# Editing a minibinder against the glucitol operon repressor

This site posed two chemical problems at once: a strand edge whose backbone needed hydrogen-bond partners, and a neighbouring helix that mixed greasy side chains with charged ones. The target was the glucitol operon repressor from Pseudomonadota, possibly a single domain of it, and the binder had 63 residues. All structures and binding changes here were predicted by computation, not observed.

Target sequence: MPNQKDIAAESGAPMIPEQRRELMLRQLRKHQVLSVHQLMDMFDCSHMTIRRDIALLEQEGRVYSVTGGVRIASQLHSEPSHQLKAVVELPQKQAMAKLAARLLHADMTIYLDAGTSTLEIVPHIKALSGMTVVTNDFGIVQALIDAPHVTVIHTGGQLDHSNQSCVGGLAVATLRQVVTDIAFISTSS

Starting binder: MYKVMVNIKDGGFEMPIVLRIRASSKEDAIRKAKDRLRDPVREYFPRNVDEMPADPEEVPENQ

Folding the sequences together gives this model.
């Protein structure tokens, strides 16, 4: 793969981890599934480095671990996937999430509306104790699965396949019964 | 108790936030919401915050 070698030749140093992870996603979009050993060969990285990258990408919902390998999470039809939306303007979403996170403190109950911008608040929530997250979004639930110290309540309701979230009267009814200190809303355009 | 919607804005991005605030009136709830966004640690919030919250909605304590 020329991208890693190009960066190394330019700087005399290995590719930054974030750049390597983005290139891994490109390869996974092309091949759909790659083994850990294939990734080690492609990027000339140790097993531990590849596993760390995979763990980070999986935590972000961009890939799934399978036996002996990794598959891309984005598998949508003609419309941009929820996973593809998640990487668009990511640094800007992360900066917004950092500003929003200044409102957080321990022991809060928070509603996170479905969205790729609200998803970026999750790492800040994981850093706090006593937190409860209420959400209609499956991407947010997936991001919190490895955080057993966070209480997670999903609203349920009718699945919206394209947004990977629940909508409709049952979801609304659940929200009306839960008291939250703050709700972070997603503005989809 | 009141629910007050405010927007935070940064670099052309915005995020509506609903705050649950104990207040004596709609006007008190709006003032308290704005005050929460003006502390010294978040001083750039005032430059990036939309001060047009939706009308506060009075809610029971258990809502």
């Amino acid at each position: 793969m020329p991208n890693q070698k190009d960066i190394a030749a330019e700087s005399g140093a290995p590719m930054i981890p974030e750049q390597r992870r983005e290139l891994m996603l490109r390869q996974l979009r092309k091949h759909q599934v790659l083994s850990v050993h294939q990734l080690m060969d492609m990027f000339d990285c140790s097993h531990m480095t590849i596993r760390r990258d995979i763990a980070l990408l999986e935590q972000e919902g961009r890939v799934y671990s399978v036996t002996g390998g990794v598959r891309i999470a984005s598998q949508l039809h003609s419309e941009p996937s929820h996973q593809l939306k998640a990487v668009v303007e990511l640094p800007q979403k992360q900066a917004m999430a950092k500003l929003a996170a200044r409102l957080l403190h321990a022991d809060m109950t928070i509603y996170l509306d479905a969205g790729t911008s609200t998803l970026e608040i999750v790492p800040h929530i994981k850093a706090l104790s006593g937190m409860t997250v209420v959400t209609n979004d499956f991407g947010i639930v997936q991001a919190l699965i490895d955080a057993p110290h966070v209480t997670v309540i999903h609203t349920g309701g009718q699945l919206d396949h394209s947004n990977q979230s629940c909508v409709g009267g049952l979801a609304v009814a659940t929200l009306r019964q839960v008291v939250t200190d703050i709700a972070f809303i997603s503005t989809s355009s | 108790m009141y629910k007050v919607m405010v927007n935070i804005k940064d670099g052309g991005f915005e995020m509506p936030i609903v705050l649950r605030i104990r207040a004596s009136s709609k006007e008190d709830a709006i003032r308290k919401a704005k005050d929460r966004l003006r502390d010294p640690v978040r001083e750039y919030f005032p430059r990036n915050v939309d001060e047009m919250p939706a009308d506060p909605e009075e809610v029971p304590e258990n809502q």

Binder Pro16, Val18 and Arg20, on its second strand, paired through their backbones with target Ile185, Ala183 and Asp181. The binder's helix lay near target Arg102 and Leu103. Each candidate was compared with the parent sequence, the best design up to then.

## The binder helix

The first candidate, K26D/R47L, changed a helix residue and a loop residue, neither in steady contact with the target. Basically, the pair left predicted binding about where it was. The pose shifted, but neither new side chain engaged the target, and the parent stayed.

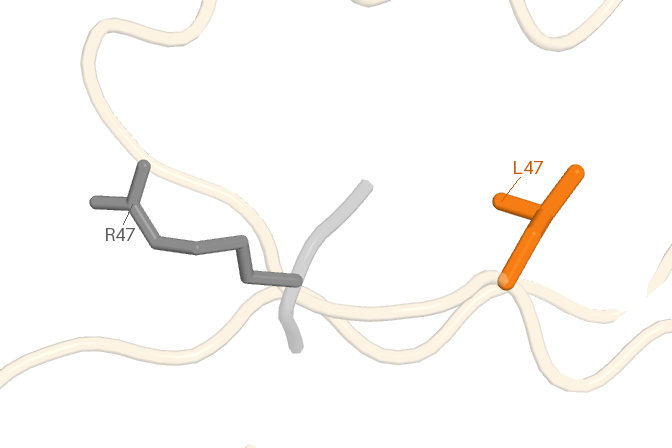
R47L, with the old binder laid onto the new pose and no target residue near enough to draw; close-ups show old side chains gray, new ones orange and target residues blue. In every panel, a dashed line is a polar contact in that particular model; the text follows the consensus of the predictions, so the two can differ.

D28E/P40L replaced two helix residues that also lacked steady contacts. With these edits, the modelled binder held the target far more firmly, and it became the parent sequence. In a shifted pose, Leu40 met target Leu99, Arg102 and Leu103, while Glu28 stayed clear. Leucine plausibly covered a greasy patch and suited the helix better than proline, though neither edit was tried alone.

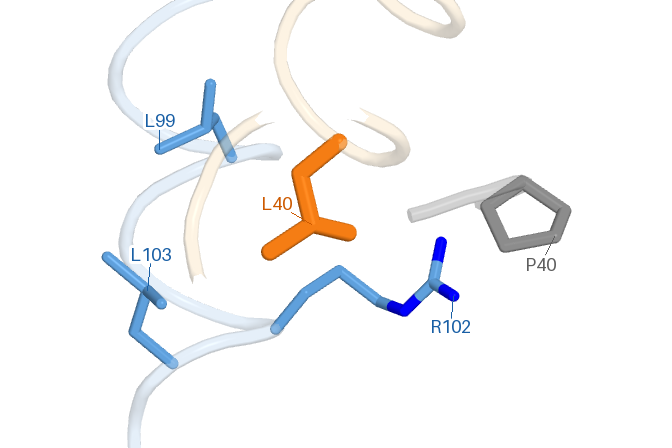
P40L by target Leu99, Arg102 and Leu103, with the old binder overlaid on the new pose.

## The pairing strand and its surroundings

In E14K/R36F, strand residue Glu14 had rested on target Thr187, and helix residue Arg36 had grazed target Ile182. Following these edits, the binder was predicted to bind far less tightly. No reliable pose emerged, so charge reversal and aromatic bulk could not be told apart as causes.

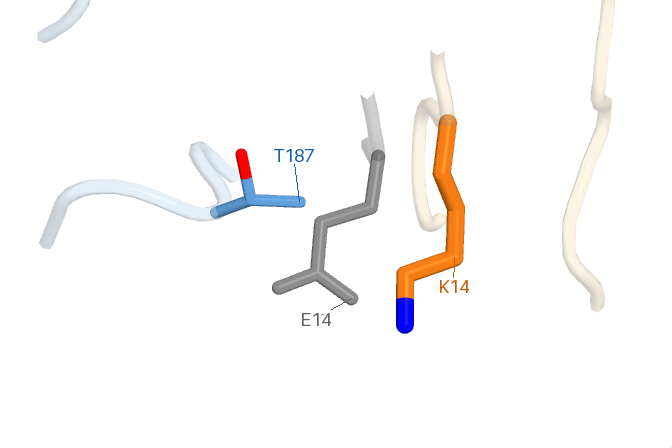
E14K beside target Thr187.

M15N/V41A altered Met15, which lay against target Met96, Ser117, Thr118 and Phe184, and helix residue Val41, which brushed target Leu99. This variant, set against the parent, was a far weaker binder in the model. Asn15 kept only Met96, and Ala41 still brushed Leu99. A short polar amide probably filled methionine's pocket poorly.

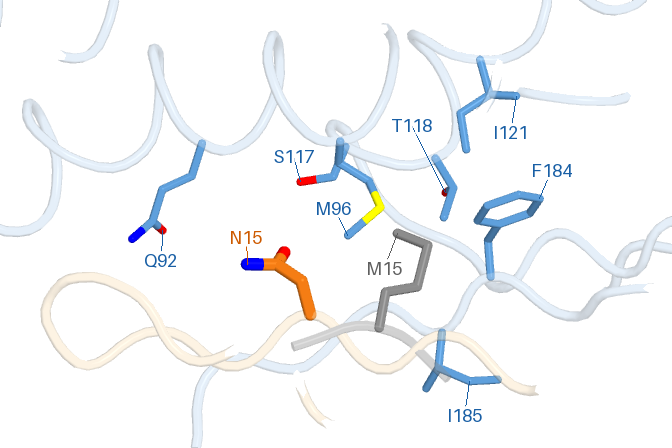
M15N among target residues including Met96, Ser117, Thr118 and Phe184.

F13L changed a strand residue whose ring touched target Gln92, Lys93, Met96 and Ser117. The predicted interaction suffered greatly. Leu13 kept the first three and reached target Glu89, but binder Ile8 and Tyr44 lost contacts. The flat ring may have seated the binder in a way that branched leucine could not.

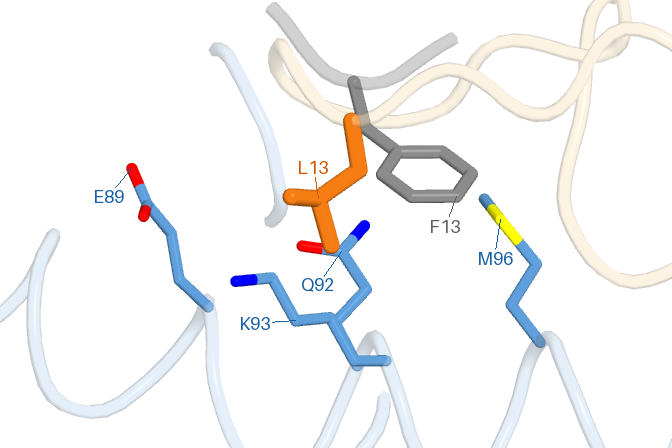
F13L near target Glu89, Gln92, Lys93 and Met96, with the old binder overlaid on the new pose.

## Facing the target helix

V41L/F45V enlarged Val41, at the fringe of target Leu99, and shrank loop residue Phe45, which covered target Ala95, Met96 and Leu99. Once the binder acquired both, the computed complex was far less stable. Leu41 pressed on Leu99, but Val45 made no lasting contact, suggesting that the extra bulk could not replace the ring.

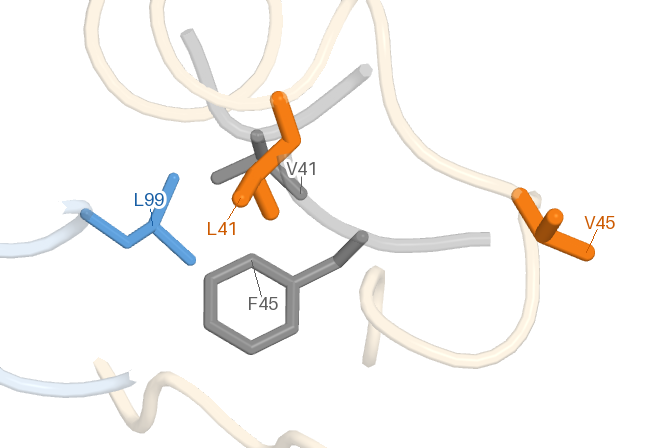
F45V and V41L by target Leu99, with the old binder overlaid on the new pose.

L40Y/E43Y replaced Leu40, on target Leu99, Arg102 and Leu103, and Glu43, which formed a salt bridge with that arginine. The pair pushed predicted binding sharply downward. The pose moved; Tyr40 kept all three neighbours and hydrogen-bonded to the Arg102 backbone, while Tyr43 hardly reached Arg102. Losing the salt bridge, along with binder Tyr44's hydrogen bond to the same arginine, may have outweighed the new bond.

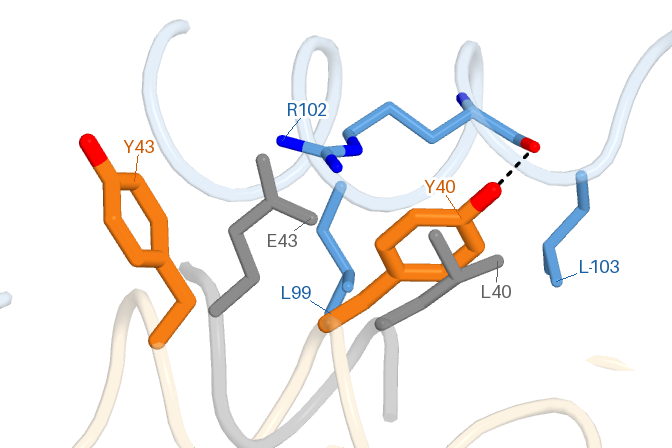
L40Y and E43Y by target Leu99, Arg102 and Leu103.

M15K/F45Y changed Met15, in its pocket by target Phe184, and Phe45, over target Ala95, Met96 and Leu99. With these edits, the binder was expected to hold the target far less firmly. The model could not place it with confidence. Burying lysine's charge was a plausible cost, though the added hydroxyl may also have mattered.

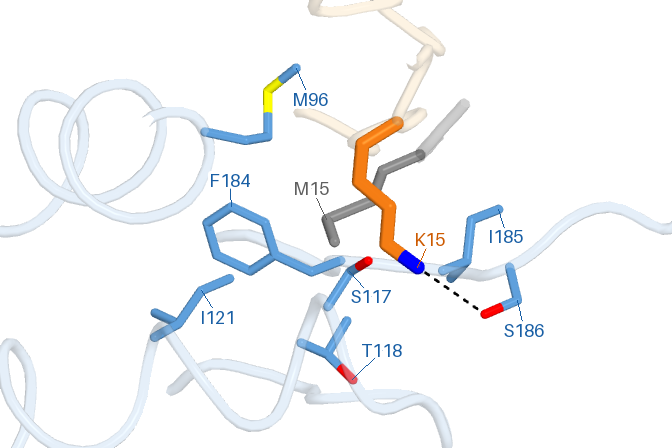
M15K among target residues including Met96, Ser117, Thr118 and Phe184.

E14R/E43I removed two acids, Glu14 on target Thr187 and Glu43 paired with target Arg102. Afterwards, the modelled binder bound far less tightly. Arg14 only skimmed target Met96 and Thr187, and Ile43 lost touch. The broken salt bridge was a likely contributor, although both candidates with a positive charge at position 14 had also fared badly.

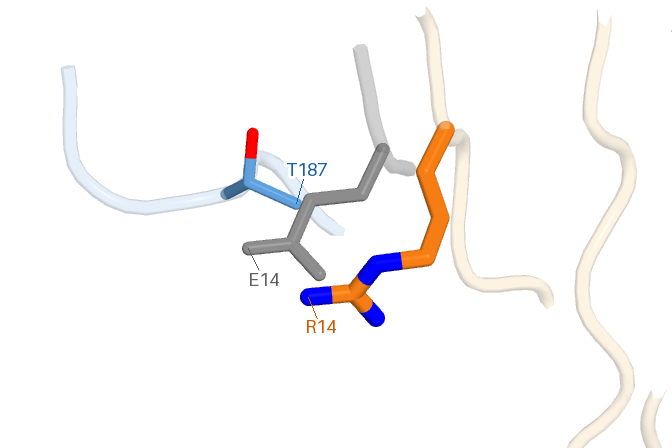
E14R beside target Thr187.

## Along the strand edge and helix face

I17F enlarged a strand residue that contacted target Met96 and Phe184. This variant was predicted to be a far weaker binder than the parent. Phe17 reached target Leu99, Ala100, Leu103 and Phe184, yet binder Met15 lost Phe184. The ring probably crowded a space already well filled.

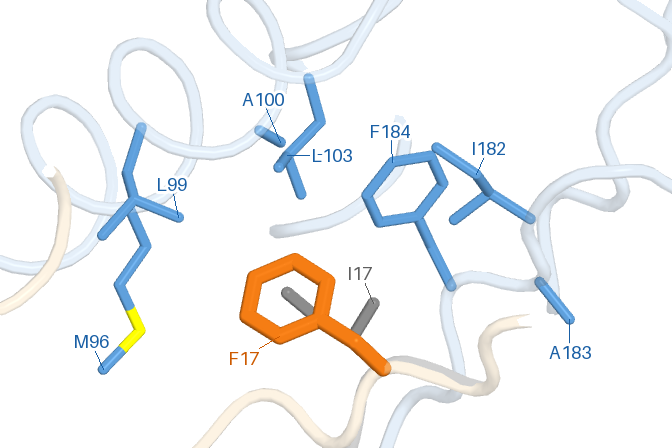
I17F among target residues including Met96, Leu99, Ala100, Leu103 and Phe184.

K26D/L40P changed the non-contacting Lys26 and returned Leu40, on target Leu99, Arg102 and Leu103, to proline. The computed interaction suffered heavily. Neither new residue held a contact, the pose shifted, and binder Glu43 lost its salt bridge. Since K26D had appeared earlier in a neutral pair, losing the leucine was the likelier cause.

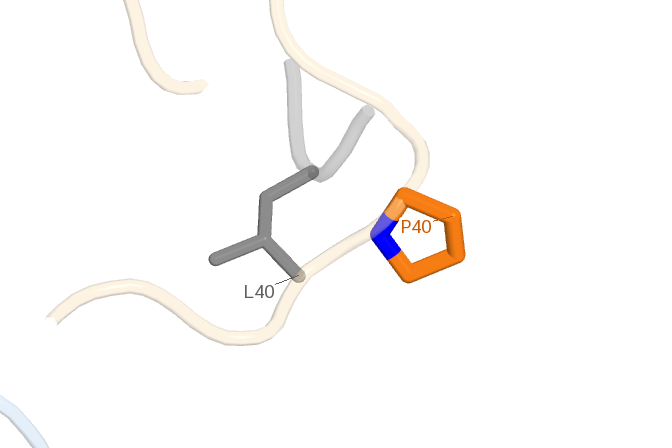
L40P, with the old binder overlaid on the new pose and no target residue near enough to draw.

G11S/R20F altered Gly11, a loop residue without steady contacts, and Arg20, which leaned on target Val179. With both in place, the predicted complex was far less stable. Ser11 stayed clear, while Phe20 touched target Thr180, Asp181 and Ile182 and made a backbone bond to Asp181. Binder Phe13, however, slipped off target Met96, perhaps because its nearby loop needed glycine's flexibility.

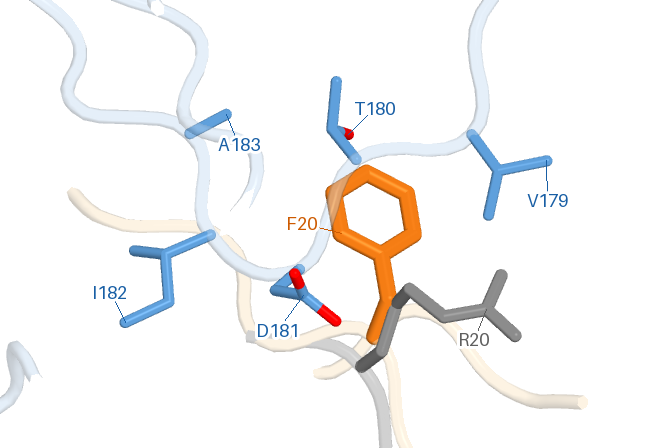
R20F along the target stretch from Val179 to Ala183.

L19Y/Q63K replaced strand residue Leu19, against target Ile182, and terminal Gln63, which grazed target Arg176 and Val179. Together they drove predicted binding steeply downward. No dependable pose was found. Tyrosine may have been too large beside the paired strands, or lysine repelled by Arg176.

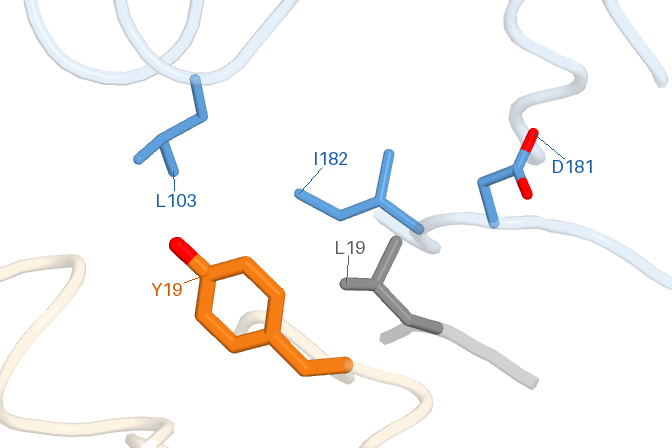
L19Y near target Leu103, Asp181 and Ile182.

I8R/F13L changed first-strand residue Ile8, on target Met96, and Phe13, on target Gln92, Lys93, Met96 and Ser117. The modelled binder held the target far less firmly. Arg8 made no steady contact, and Leu13 kept only Met96. F13L had been costly alone, so arginine's share was unclear.

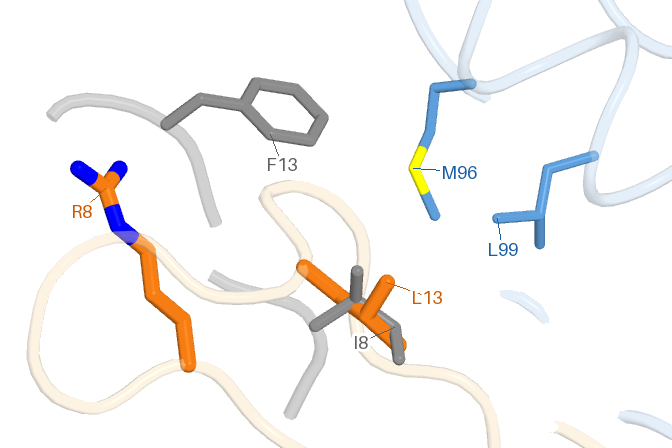
F13L and I8R near target Met96 and Leu99, with the old binder overlaid on the new pose.

## The interface rim and the binder's body

R36K/P56A changed Arg36, which skimmed target Ile182, and Pro56, a third-strand residue without steady contacts. Following these edits, the binder was predicted to bind more tightly, and it became the parent sequence. Neither new residue engaged the target, and binder Asp10 lost its hydrogen bond to target Gln92 while Phe13 left target Ser117. The contacts did not explain the gain.

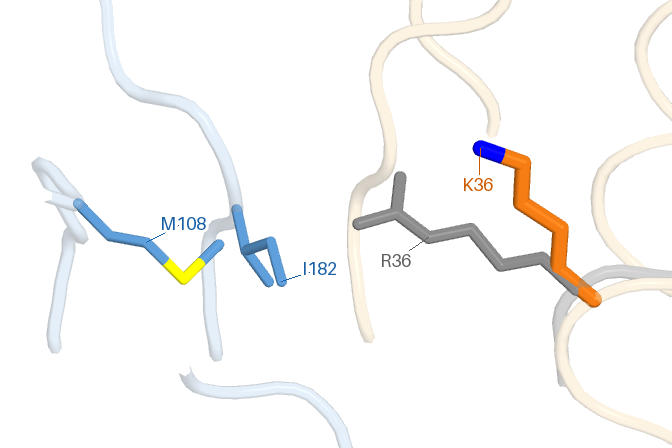
R36K near target Met108 and Ile182.

I30L changed a helix residue with no lasting target contact. Set against the parent, this variant was a stronger binder in the model and was carried forward. Leu30 also stayed off the target, so the contacts gave no reason; leucine's greater helix preference may have steadied the fold.

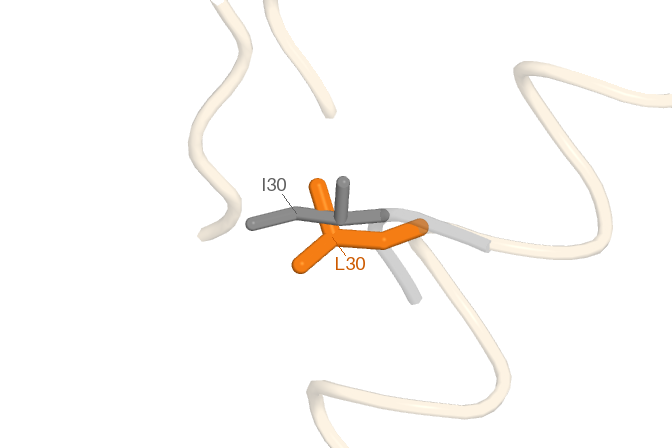
I30L, with no target residue near enough to draw.

That candidate was the best overall. It carried D28E/I30L/R36K/P40L/P56A, had a confidently modelled interface, and was predicted to bind far better than the start.

Final binder: MYKVMVNIKDGGFEMPIVLRIRASSKEEALRKAKDKLRDLVREYFPRNVDEMPADAEEVPENQ

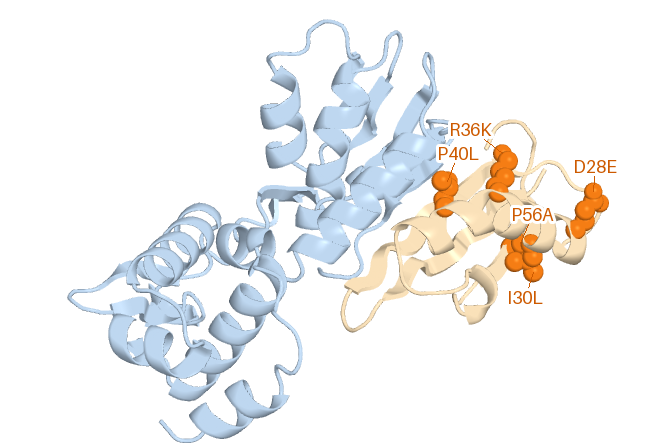
The whole final complex, with the target pale blue, the binder pale orange and side chains that differ from the start as orange spheres.

## What the target wants

The predictions favored a strand paired to target Ala183 and Ile185 through the backbone of binder Val18 and Pro16. Around it, they favored aromatic Phe13 against target Gln92, Lys93 and Met96, flexible nonpolar Met15 in the pocket by target Phe184, and moderately sized aliphatics at binder positions 17 and 19. On the target helix, they favored binder Leu40 over Leu99 and Leu103, Phe45 over Ala95, Met96 and Leu99, and Glu43 and Tyr44 as polar partners for Arg102.

The clearest things to avoid, each tested alone, were leucine at binder position 13 and phenylalanine at 17. Paired edits also argued, less conclusively, against positive charge at 14, polar or charged residues at 15, tyrosine at 19, proline at 40, losing the acid at 43 and shrinking 45. Added contacts did not guarantee better predicted binding, and modest edits away from the interface sometimes improved it.